The target is the OB-fold domain of an Ssb-like single-stranded DNA binding protein from the Asgard archaea. Its site is a face of β-strands and adjoining loops, approached here by an antibody Fv.

Target: MPTNICDIQPNTNVDIKARVLMMQPPRTVRSKQGSPLQVAEAILGDSTGRIPLTLWQKQIYLVKVGNVVEITSAYASSFQGITRITLGRTGRLKVIEDPEFPTLHDLLQEIREEDDD

Starting Fv: VH: DVQLQESGPSLVKPSQTLSLTCSVTGDSVSSGEWSWIRKFPGNRLEYMGYVNHGGDTYYNPSLKSRISITRDTSKNQYYLDLNSVTTEDTATYYCANQVRGYWGQGTLVTVSA VL: DIVLTQSPATLSVTPGNSVSLSCRASQSVYLYLHWYQQKSHESPRLLIKYVDLRLSGIPSRFRGRGRGTRFRLSINSVETEDFGMYFCQQGGGDPTTFGGGTKLEIK

Structure prediction before any mutation:
């Protein structure tokens, strides 16, 4: 059973189903050995909340904004009061079709792309 | 009910170490992320750092040579030590678990000769 | 450090009227913008996470919006219990930082 995003506890492994709401552009960082690594952060959402997911290397290209994903055994942690997840060694991500999952529009209607007041 | 309570001196002299205790009831400091946050005169807030369930720490880079955050799980307490204080460290100090939304009442520490 | 600039510094309002508080970031914090309330003699209270997600028990009159570098907190039909300080906080950069606050006071 997937965990609701609002219920994710740091320092646990979780299974979730969520829609990709936003992707940061990939950026390059250096490993300890000096090798280039690509990293990007996605913001995932369900009807209960939002959570950042860190994606490394080829993982970045497994998803795009608007996809529904099933993630198994993702690792949740916290950093400066914010809960986050990563796939780690054990996590698996699968893009699925779920017509009944809340749409990108449904999940983003509470967030405006620009201030229009 | 979770309660966090700061304790320690209200007056510290410059160059000394500011030491505070956060006593936690209703939850365990051995689980979660336990932070110190301060509010300066003029209402500016600054995140100082945390200690987590595994004993790992994070310190704001602006403080990292002066700050230490530790815990004692048998007493269910965690601590702030801030070395070499100046008058600019005068602030209200809060202990907090921001993930769960718990904050202490805050304690004013004045640094003055 | 990412600087959050809140305006106005003080907002005077008659209960029943609505207000809007601004928070601008020196660089994009994406959706990682949170709002706290701090009433006199109280500790900060988290109202809204990730721009617009109200925490349990927070009245629907509090609404957040924005993304990137510009964010607003609206309070529709201000009640007497709403007076106090409001801070934004960003989690998009390291370290997390807070805005300078907006004081909401009775007119």
């Amino acid at each position: 059973m997937p965990t609701n995003i609002c219920d994710i506890q740091p320092n646990t492994n979780v299974d979730i189903k969520a829609r990709v709401l936003m992707m940061q552009p990939p950026r390059t960082v250096r490993s300890k050995q000096g090798s280039p690594l690509q990293v990007a952060e996605a913001i995932l959402g369900d009807s209960t909340g939002r959570i950042p997911l860190t994606l490394w290397q080829k993982q970045i290209y497994l998803v795009k904004v608007g996809n529904v994903v099933e993630i198994t055994s993702a690792y949740a942690s916290s950093f400066q009061g914010i809960t986050r997840i990563t796939l780690g060694r054990t996590g698996r991500l699968k893009v699925i079709e779920d017509p009944e999952f809340p749409t990108l529009h449904d999940l983003l209607q509470e967030i405006r792309e620009e201030d229009d007041d | 009910d979770v309660q966090l309570q700061e304790s320690g001196p209200s007056l510290v002299k410059p160059s000394q170490t500011l030491s505070l205790t956060c006593s936690v009831t209703g939850d365990s400091v051995s689980s979660g992320e336990w932070s110190w946050i301060r509010k300066f005169p003029g209402n500016r807030l600054e995140y100082m750092g945390y200690v987590n369930h595994g004993g790992d720490t994070y310190y704001n880079p602006s403080l990292k040579s002066r700050i230490s955050i530790t815990r004692d799980t048998s007493k269910n307490q965690y601590y702030l030590d801030l070395n070499s204080v100046t008058t600019e460290d005068t602030a209200t100090y809060y202990c907090a678990n921001q993930v769960r939304g718990y904050w202490g009442q805050g304690t004013l520490v004045t640094v003055s000769a | 450090d990412i600087v959050l600039t809140q305006s106005p510094a003080t907002l005077s309002v008659t209960p029943g009227n609505s207000v809007s508080l601004s928070c601008r970031a020196s660089q994009s914090v994406y959706l990682y913008l949170h709002w706290y309330q701090q009433k006199s003699h109280e500790s900060p209270r988290l109202l809204i996470k990730y721009v617009d997600l109200r925490l349990s028990g927070i009245p629907s009159r509090f609404r957040g919006r924005g993304r990137g570098t510009r964010f607003r907190l609206s309070i529709n039909s201000v009640e007497t219990e709403d007076f106090g300080m409001y801070f934004c906080q960003q989690g998009g950069g390291d370290p997390t930082t807070f805005g300078g606050g907006t004081k909401l006071e009775i007119k």

Numbering runs sequentially along each chain, and residues without a heavy-chain or light-chain label belong to the target. All structures and effects are computed, and none has been confirmed by experiment.

At the start, the turn formed by F79, Q80 and G81 sits among heavy-chain E33, Y47, Y50 and Y58 and light-chain CDR-L3. Light-chain CDR-L1 covers the patch around M22 and I43, while light-chain D52 forms a salt bridge with R50. Each variant is compared with the parent sequence, meaning the best design so far.

When you put heavy-chain G101R into the binder, predicted affinity falls. This CDR-H3 glycine has no steady target contact, whereas arginine hydrogen-bonds to Q80. However, the pose shifts, and heavy-chain E33 loses its hydrogen bonds to S78 and the backbone of F79 and G81. That loss probably outweighs the new CDR-H2 contacts with R27, R30 and S31.

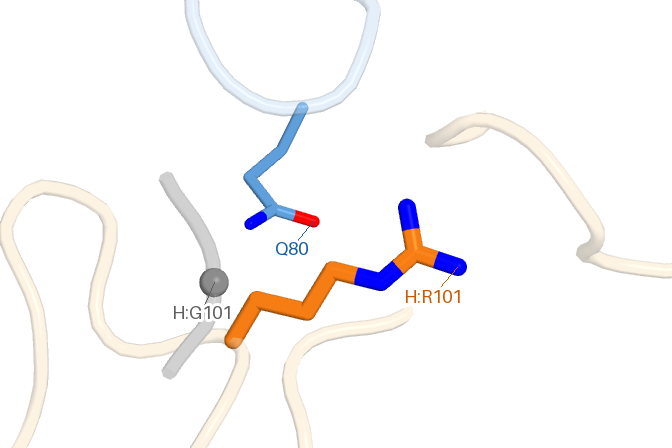
Heavy-chain G101R near Q80, with the old binder laid onto the new pose, the old side chain gray, the new one orange and the target blue. Throughout, dashed lines are the polar contacts of just the one model drawn; the text follows the consensus of the predictions, so the two can differ.

In silico, the affinity of the heavy-chain Y58D/light-chain T96S variant declines sharply relative to the parent sequence. The original tyrosine lies against F79 and Q80, and the threonine also holds Q80. The variant cannot be placed reliably. Loss of packing around the turn is a plausible cause, but the edits cannot be separated.

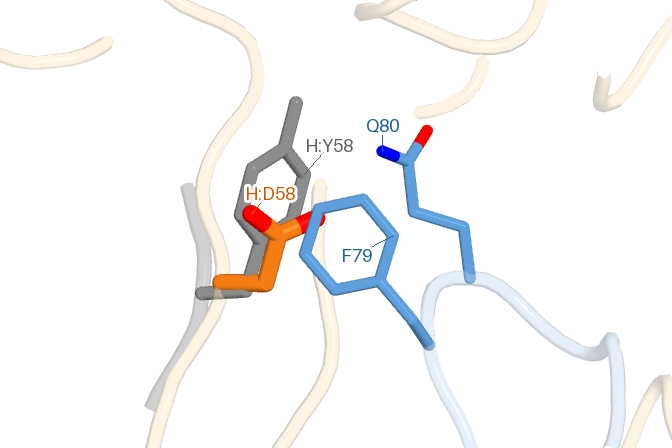
Heavy-chain Y58D beside F79 and Q80, with the variant laid onto the earlier pose.

The modelled interaction made by the heavy-chain Y58P/light-chain L53Y variant loses much of its strength. Proline removes the ring beside F79 and Q80 and constrains the backbone, while tyrosine adds bulk where leucine meets G49 and R50. With no dependable pose, either edit could be responsible.

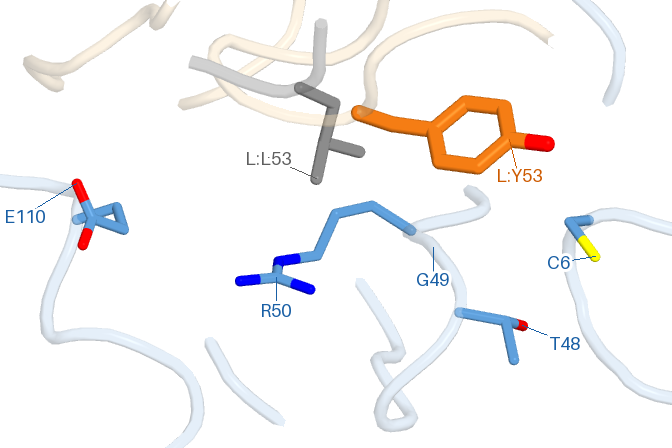
Light-chain L53Y with T48, G49, R50 and E110.

Light-chain G91V is predicted to be favorable for binding. This CDR-L3 glycine only grazes R84, whereas valine rests against I82, probably filling a hydrophobic gap. Hydrogen bonds also appear from heavy-chain Y58 and the light-chain G93 backbone to Q80, and from the light-chain Y50 backbone to R50, although light-chain D94 loses its bond to Q80. The edit joins the parent sequence.

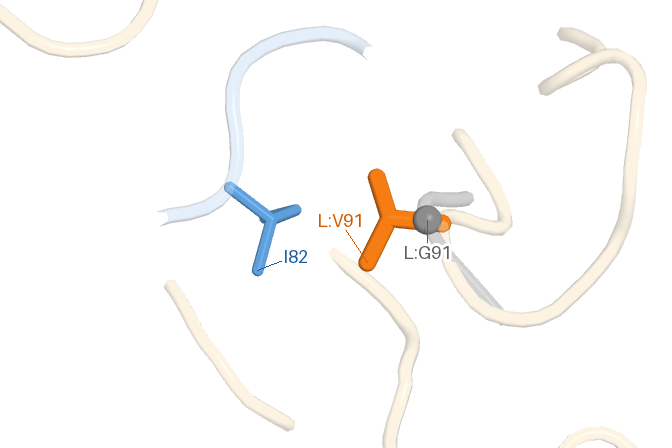
Light-chain G91V beside I82.

When you put light-chain Y50S into the binder, computed affinity falls steeply. Serine keeps the backbone hydrogen bond from CDR-L2 to R50 but gives up the tyrosine's packing against it. An aromatic ring offers a broad surface to arginine's long side chain, and a new salt bridge between light-chain R65 and E114 apparently cannot compensate.

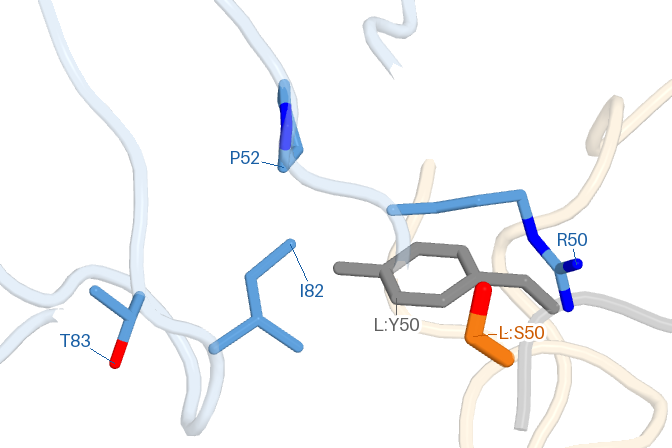
Light-chain Y50S with R50, P52, I82 and T83.

In silico, the light-chain Y30I variant's affinity drops far below that of the parent sequence. The CDR-L1 tyrosine spans M22, Q24 and P25, while isoleucine misses P25. Light-chain D94 also loses its packing against F79. Hydrophobic character alone seems insufficient here.

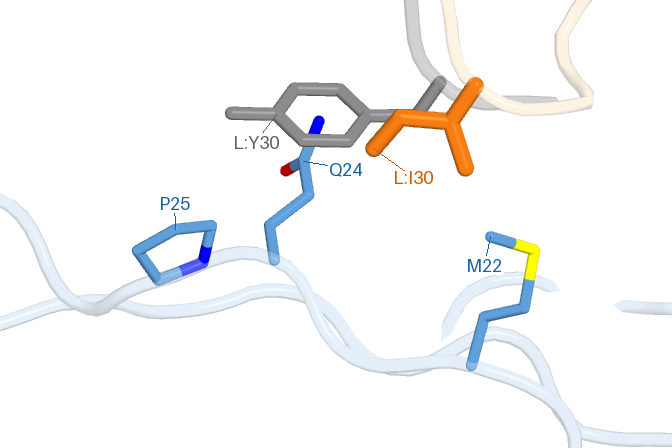
Light-chain Y30I with M22, Q24 and P25.

The predicted interaction made by the light-chain Y30L variant is much weaker than that of the parent sequence. Leucine likewise keeps M22 and Q24 and loses P25, with no changes elsewhere. This points to the reach or flat shape of the ring, rather than a problem peculiar to isoleucine's branching.

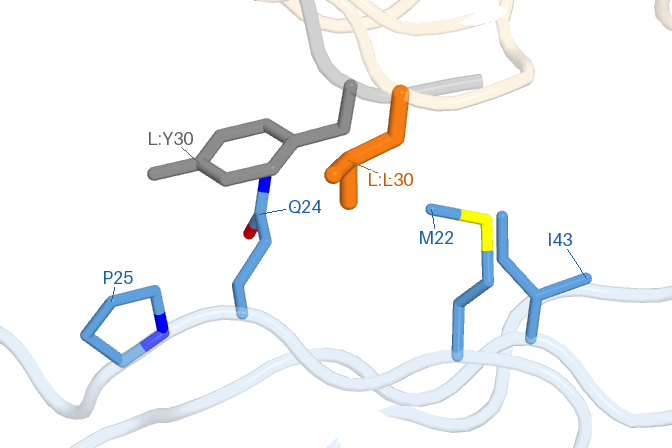
Light-chain Y30L with M22, Q24, P25 and I43.

Light-chain Y30G/G93I is strongly unfavorable for predicted binding. One edit strips away the ring covering M22, Q24 and P25, and the other adds bulk at a glycine whose backbone bonds to Q80. No reliable complex emerges, so their shares of the loss are unknown.

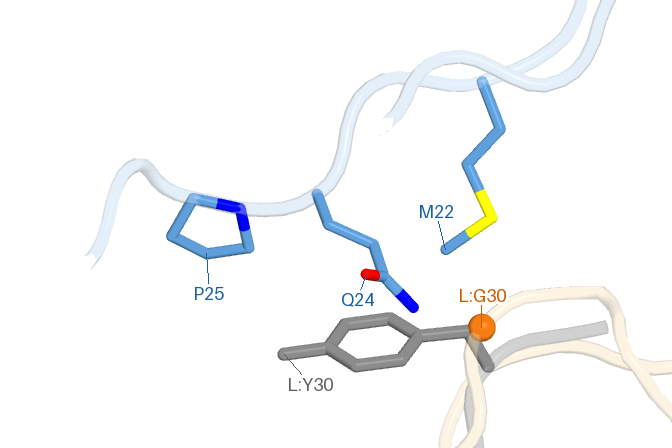
Light-chain Y30G with M22, Q24 and P25.

When you put light-chain Y30N into the binder, expected affinity falls sharply. Asparagine still touches M22 and Q24 but not P25. Polar and aliphatic replacements thus share a deficit, consistent with the tendency of aromatic rings to pack well against proline.

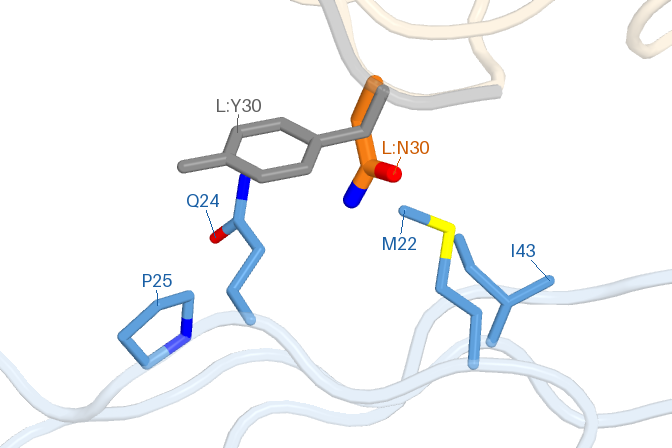
Light-chain Y30N with M22, Q24, P25 and I43.

In silico, the light-chain T96I variant's affinity declines greatly. Isoleucine stays against Q80, but the backbone hydrogen bond to it disappears. The pose shifts, separating heavy-chain Y47 from Q80 and heavy-chain Y50 from F79. A larger, nonpolar branch may keep the turn from seating between the chains.

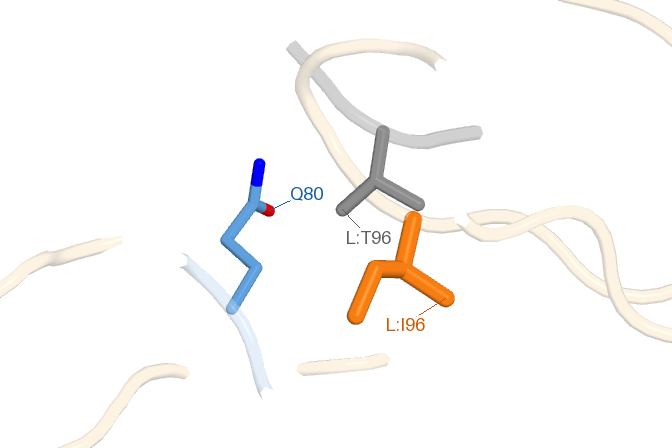
Light-chain T96I beside Q80.

The modelled interaction made by the heavy-chain Q98L variant gains strength over the parent sequence. Glutamine in CDR-H3 scarcely reaches G81, while leucine settles against it, with no other contact changes. Glycine leaves its backbone exposed, and a compact nonpolar side chain plausibly covers it well. The edit is carried forward.

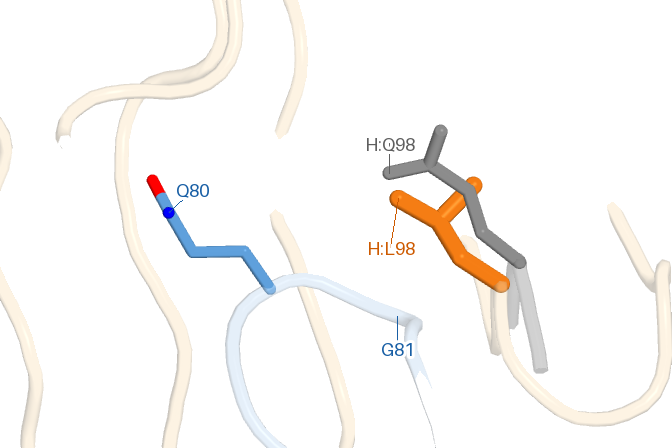
Heavy-chain Q98L with Q80 and G81.

Light-chain D94Y is unfavorable for predicted binding. Tyrosine lies against F79 and Q80, which aspartate only brushes. In exchange, Q80 loses its hydrogen bonds with heavy-chain Y58 and light-chain G93, and heavy-chain L98 leaves G81. The added bulk appears to disturb more than it contributes.

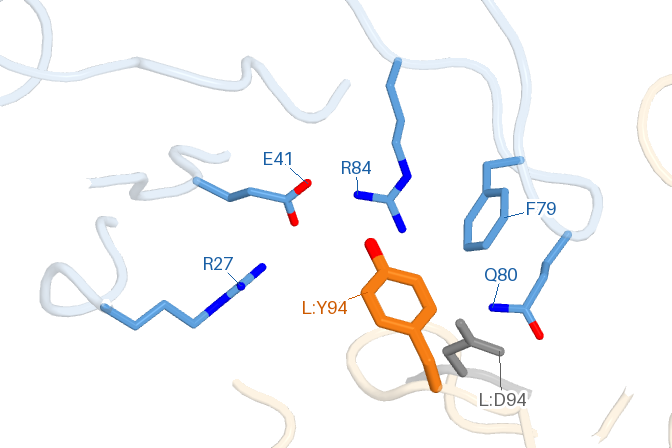
Light-chain D94Y with R27, E41, F79, Q80 and R84.

When you put heavy-chain Y50M/light-chain D94N into the binder, predicted affinity holds. Methionine keeps the tyrosine's contact with F79 but not Q80, and asparagine also meets F79. Light-chain R65 gains a salt bridge to E114, while heavy-chain Y58 loses its bond to Q80 and heavy-chain L98 its contact with G81. Gains and losses may cancel, and the parent sequence stays unchanged.

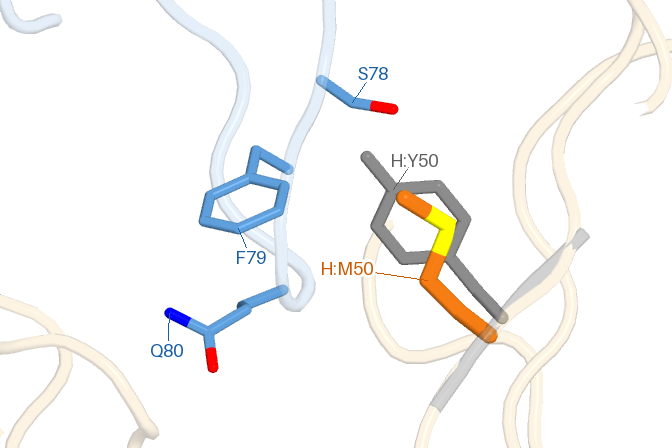
Heavy-chain Y50M with S78, F79 and Q80.

In silico, the light-chain D52W/P95L variant's affinity declines steeply. Tryptophan trades the salt bridge with R50 for contacts with L108, Q109 and I111, and the backbone bond from light-chain Y50 to R50 also goes. Leucine, like proline, hardly meets Q80, though nearby hydrogen bonds rearrange. The looser hold on R50 is the likelier cause, but neither edit is tested alone.

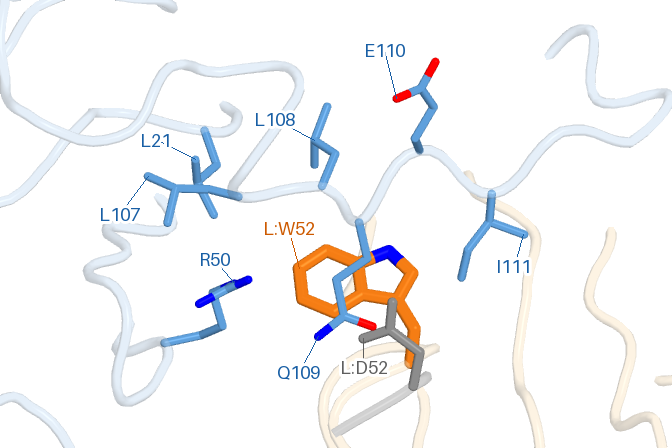
Light-chain D52W with R50, L108, Q109, E110 and I111.

The computed interaction made by the heavy-chain Y50T variant loses a great deal of strength. Threonine has no stable target contact where tyrosine supports F79 and Q80. Heavy-chain E33 loses its bond to S78, and both it and heavy-chain Y47 stop packing against Q80. Threonine is probably too short to line this side of the pocket.

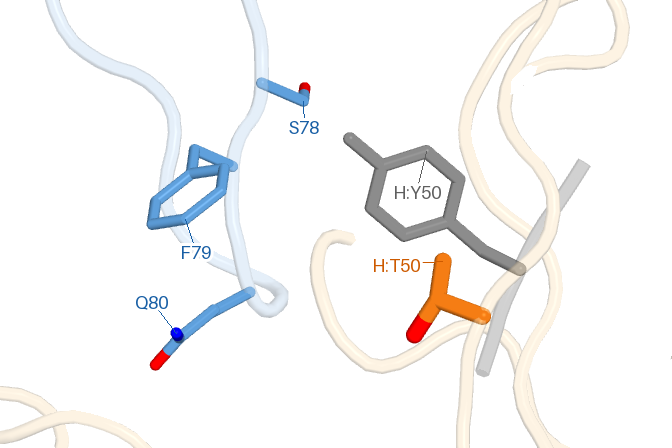
Heavy-chain Y50T with S78, F79 and Q80.

Light-chain P95I/T96N is favorable for predicted binding. Asparagine retains the threonine's packing and backbone hydrogen bond with Q80 and adds a side-chain bond to the Q80 backbone. Isoleucine, like proline, only skims Q80. The light-chain D94 backbone now bonds to Q80, while heavy-chain Y58 and light-chain G93 no longer do. The new amide is a plausible explanation, although its effect is not isolated. Both edits enter the parent sequence.

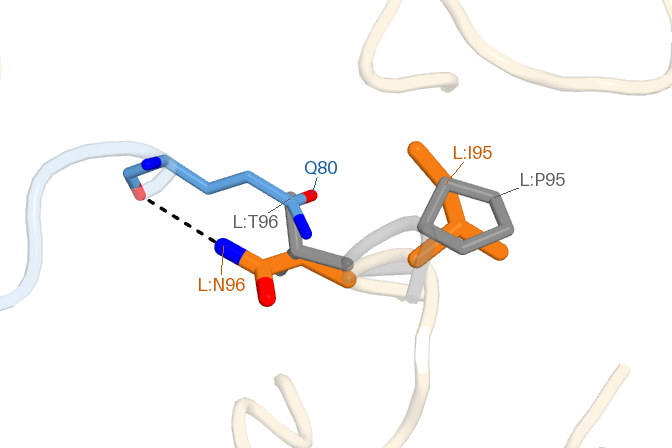
Light-chain P95I/T96N beside Q80.

When you put heavy-chain L98Y into the binder, predicted affinity falls sharply. Tyrosine touches G81 just as leucine does, so the local contacts do not explain the drop. Farther away, light-chain Y30 loses P25 and light-chain R65 pairs with E114, which may reflect a small adjustment to accommodate the ring.

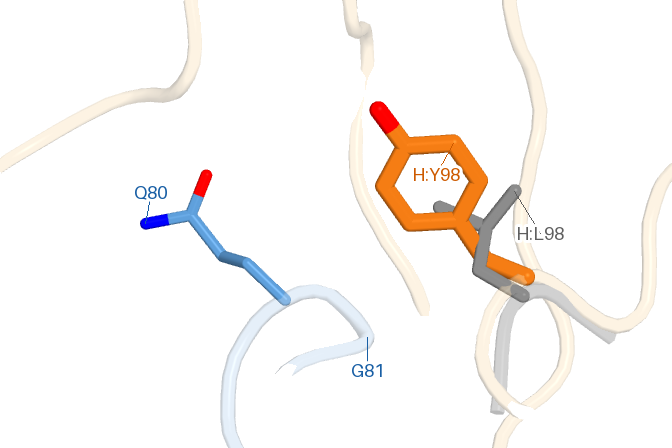
Heavy-chain L98Y with Q80 and G81.

The best design overall combines heavy-chain Q98L with light-chain G91V/P95I/T96N. Its interface is modelled with confidence, and its predicted binding is far better than that of the starting Fv.

Final Fv: VH: DVQLQESGPSLVKPSQTLSLTCSVTGDSVSSGEWSWIRKFPGNRLEYMGYVNHGGDTYYNPSLKSRISITRDTSKNQYYLDLNSVTTEDTATYYCANLVRGYWGQGTLVTVSA VL: DIVLTQSPATLSVTPGNSVSLSCRASQSVYLYLHWYQQKSHESPRLLIKYVDLRLSGIPSRFRGRGRGTRFRLSINSVETEDFGMYFCQQVGGDINTFGGGTKLEIK

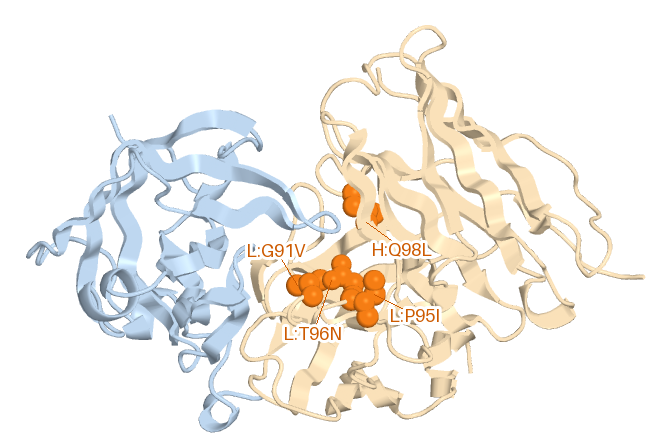
The final complex, with the target pale blue, the binder pale orange and the side chains of heavy-chain Q98L and light-chain G91V/P95I/T96N as orange spheres.

The predictions favor a binder that closely encloses the turn from F79 to G81 and hydrogen-bonds to its backbone. Heavy-chain E33 and light-chain N96, the latter tested only alongside light-chain I95, supply polar groups. Heavy-chain Y47, Y50 and Y58 form aromatic walls, although heavy-chain M50 is tolerated together with light-chain N94. Moderately sized aliphatic side chains suit the edges, with heavy-chain L98 against G81 and light-chain V91 against I82. Beyond the turn, the predictions favor light-chain Y30 reaching from M22 to P25, and the ring of light-chain Y50 on R50, probably helped by the negative charge of light-chain D52.

The edits to avoid are those that swap these rings for short side chains, put a bulky nonpolar group at light-chain position 96, or crowd the turn with large residues at heavy-chain positions 98 and 101 or light-chain position 94. In these models, a new contact often fails to pay for the packing and hydrogen bonds it displaces.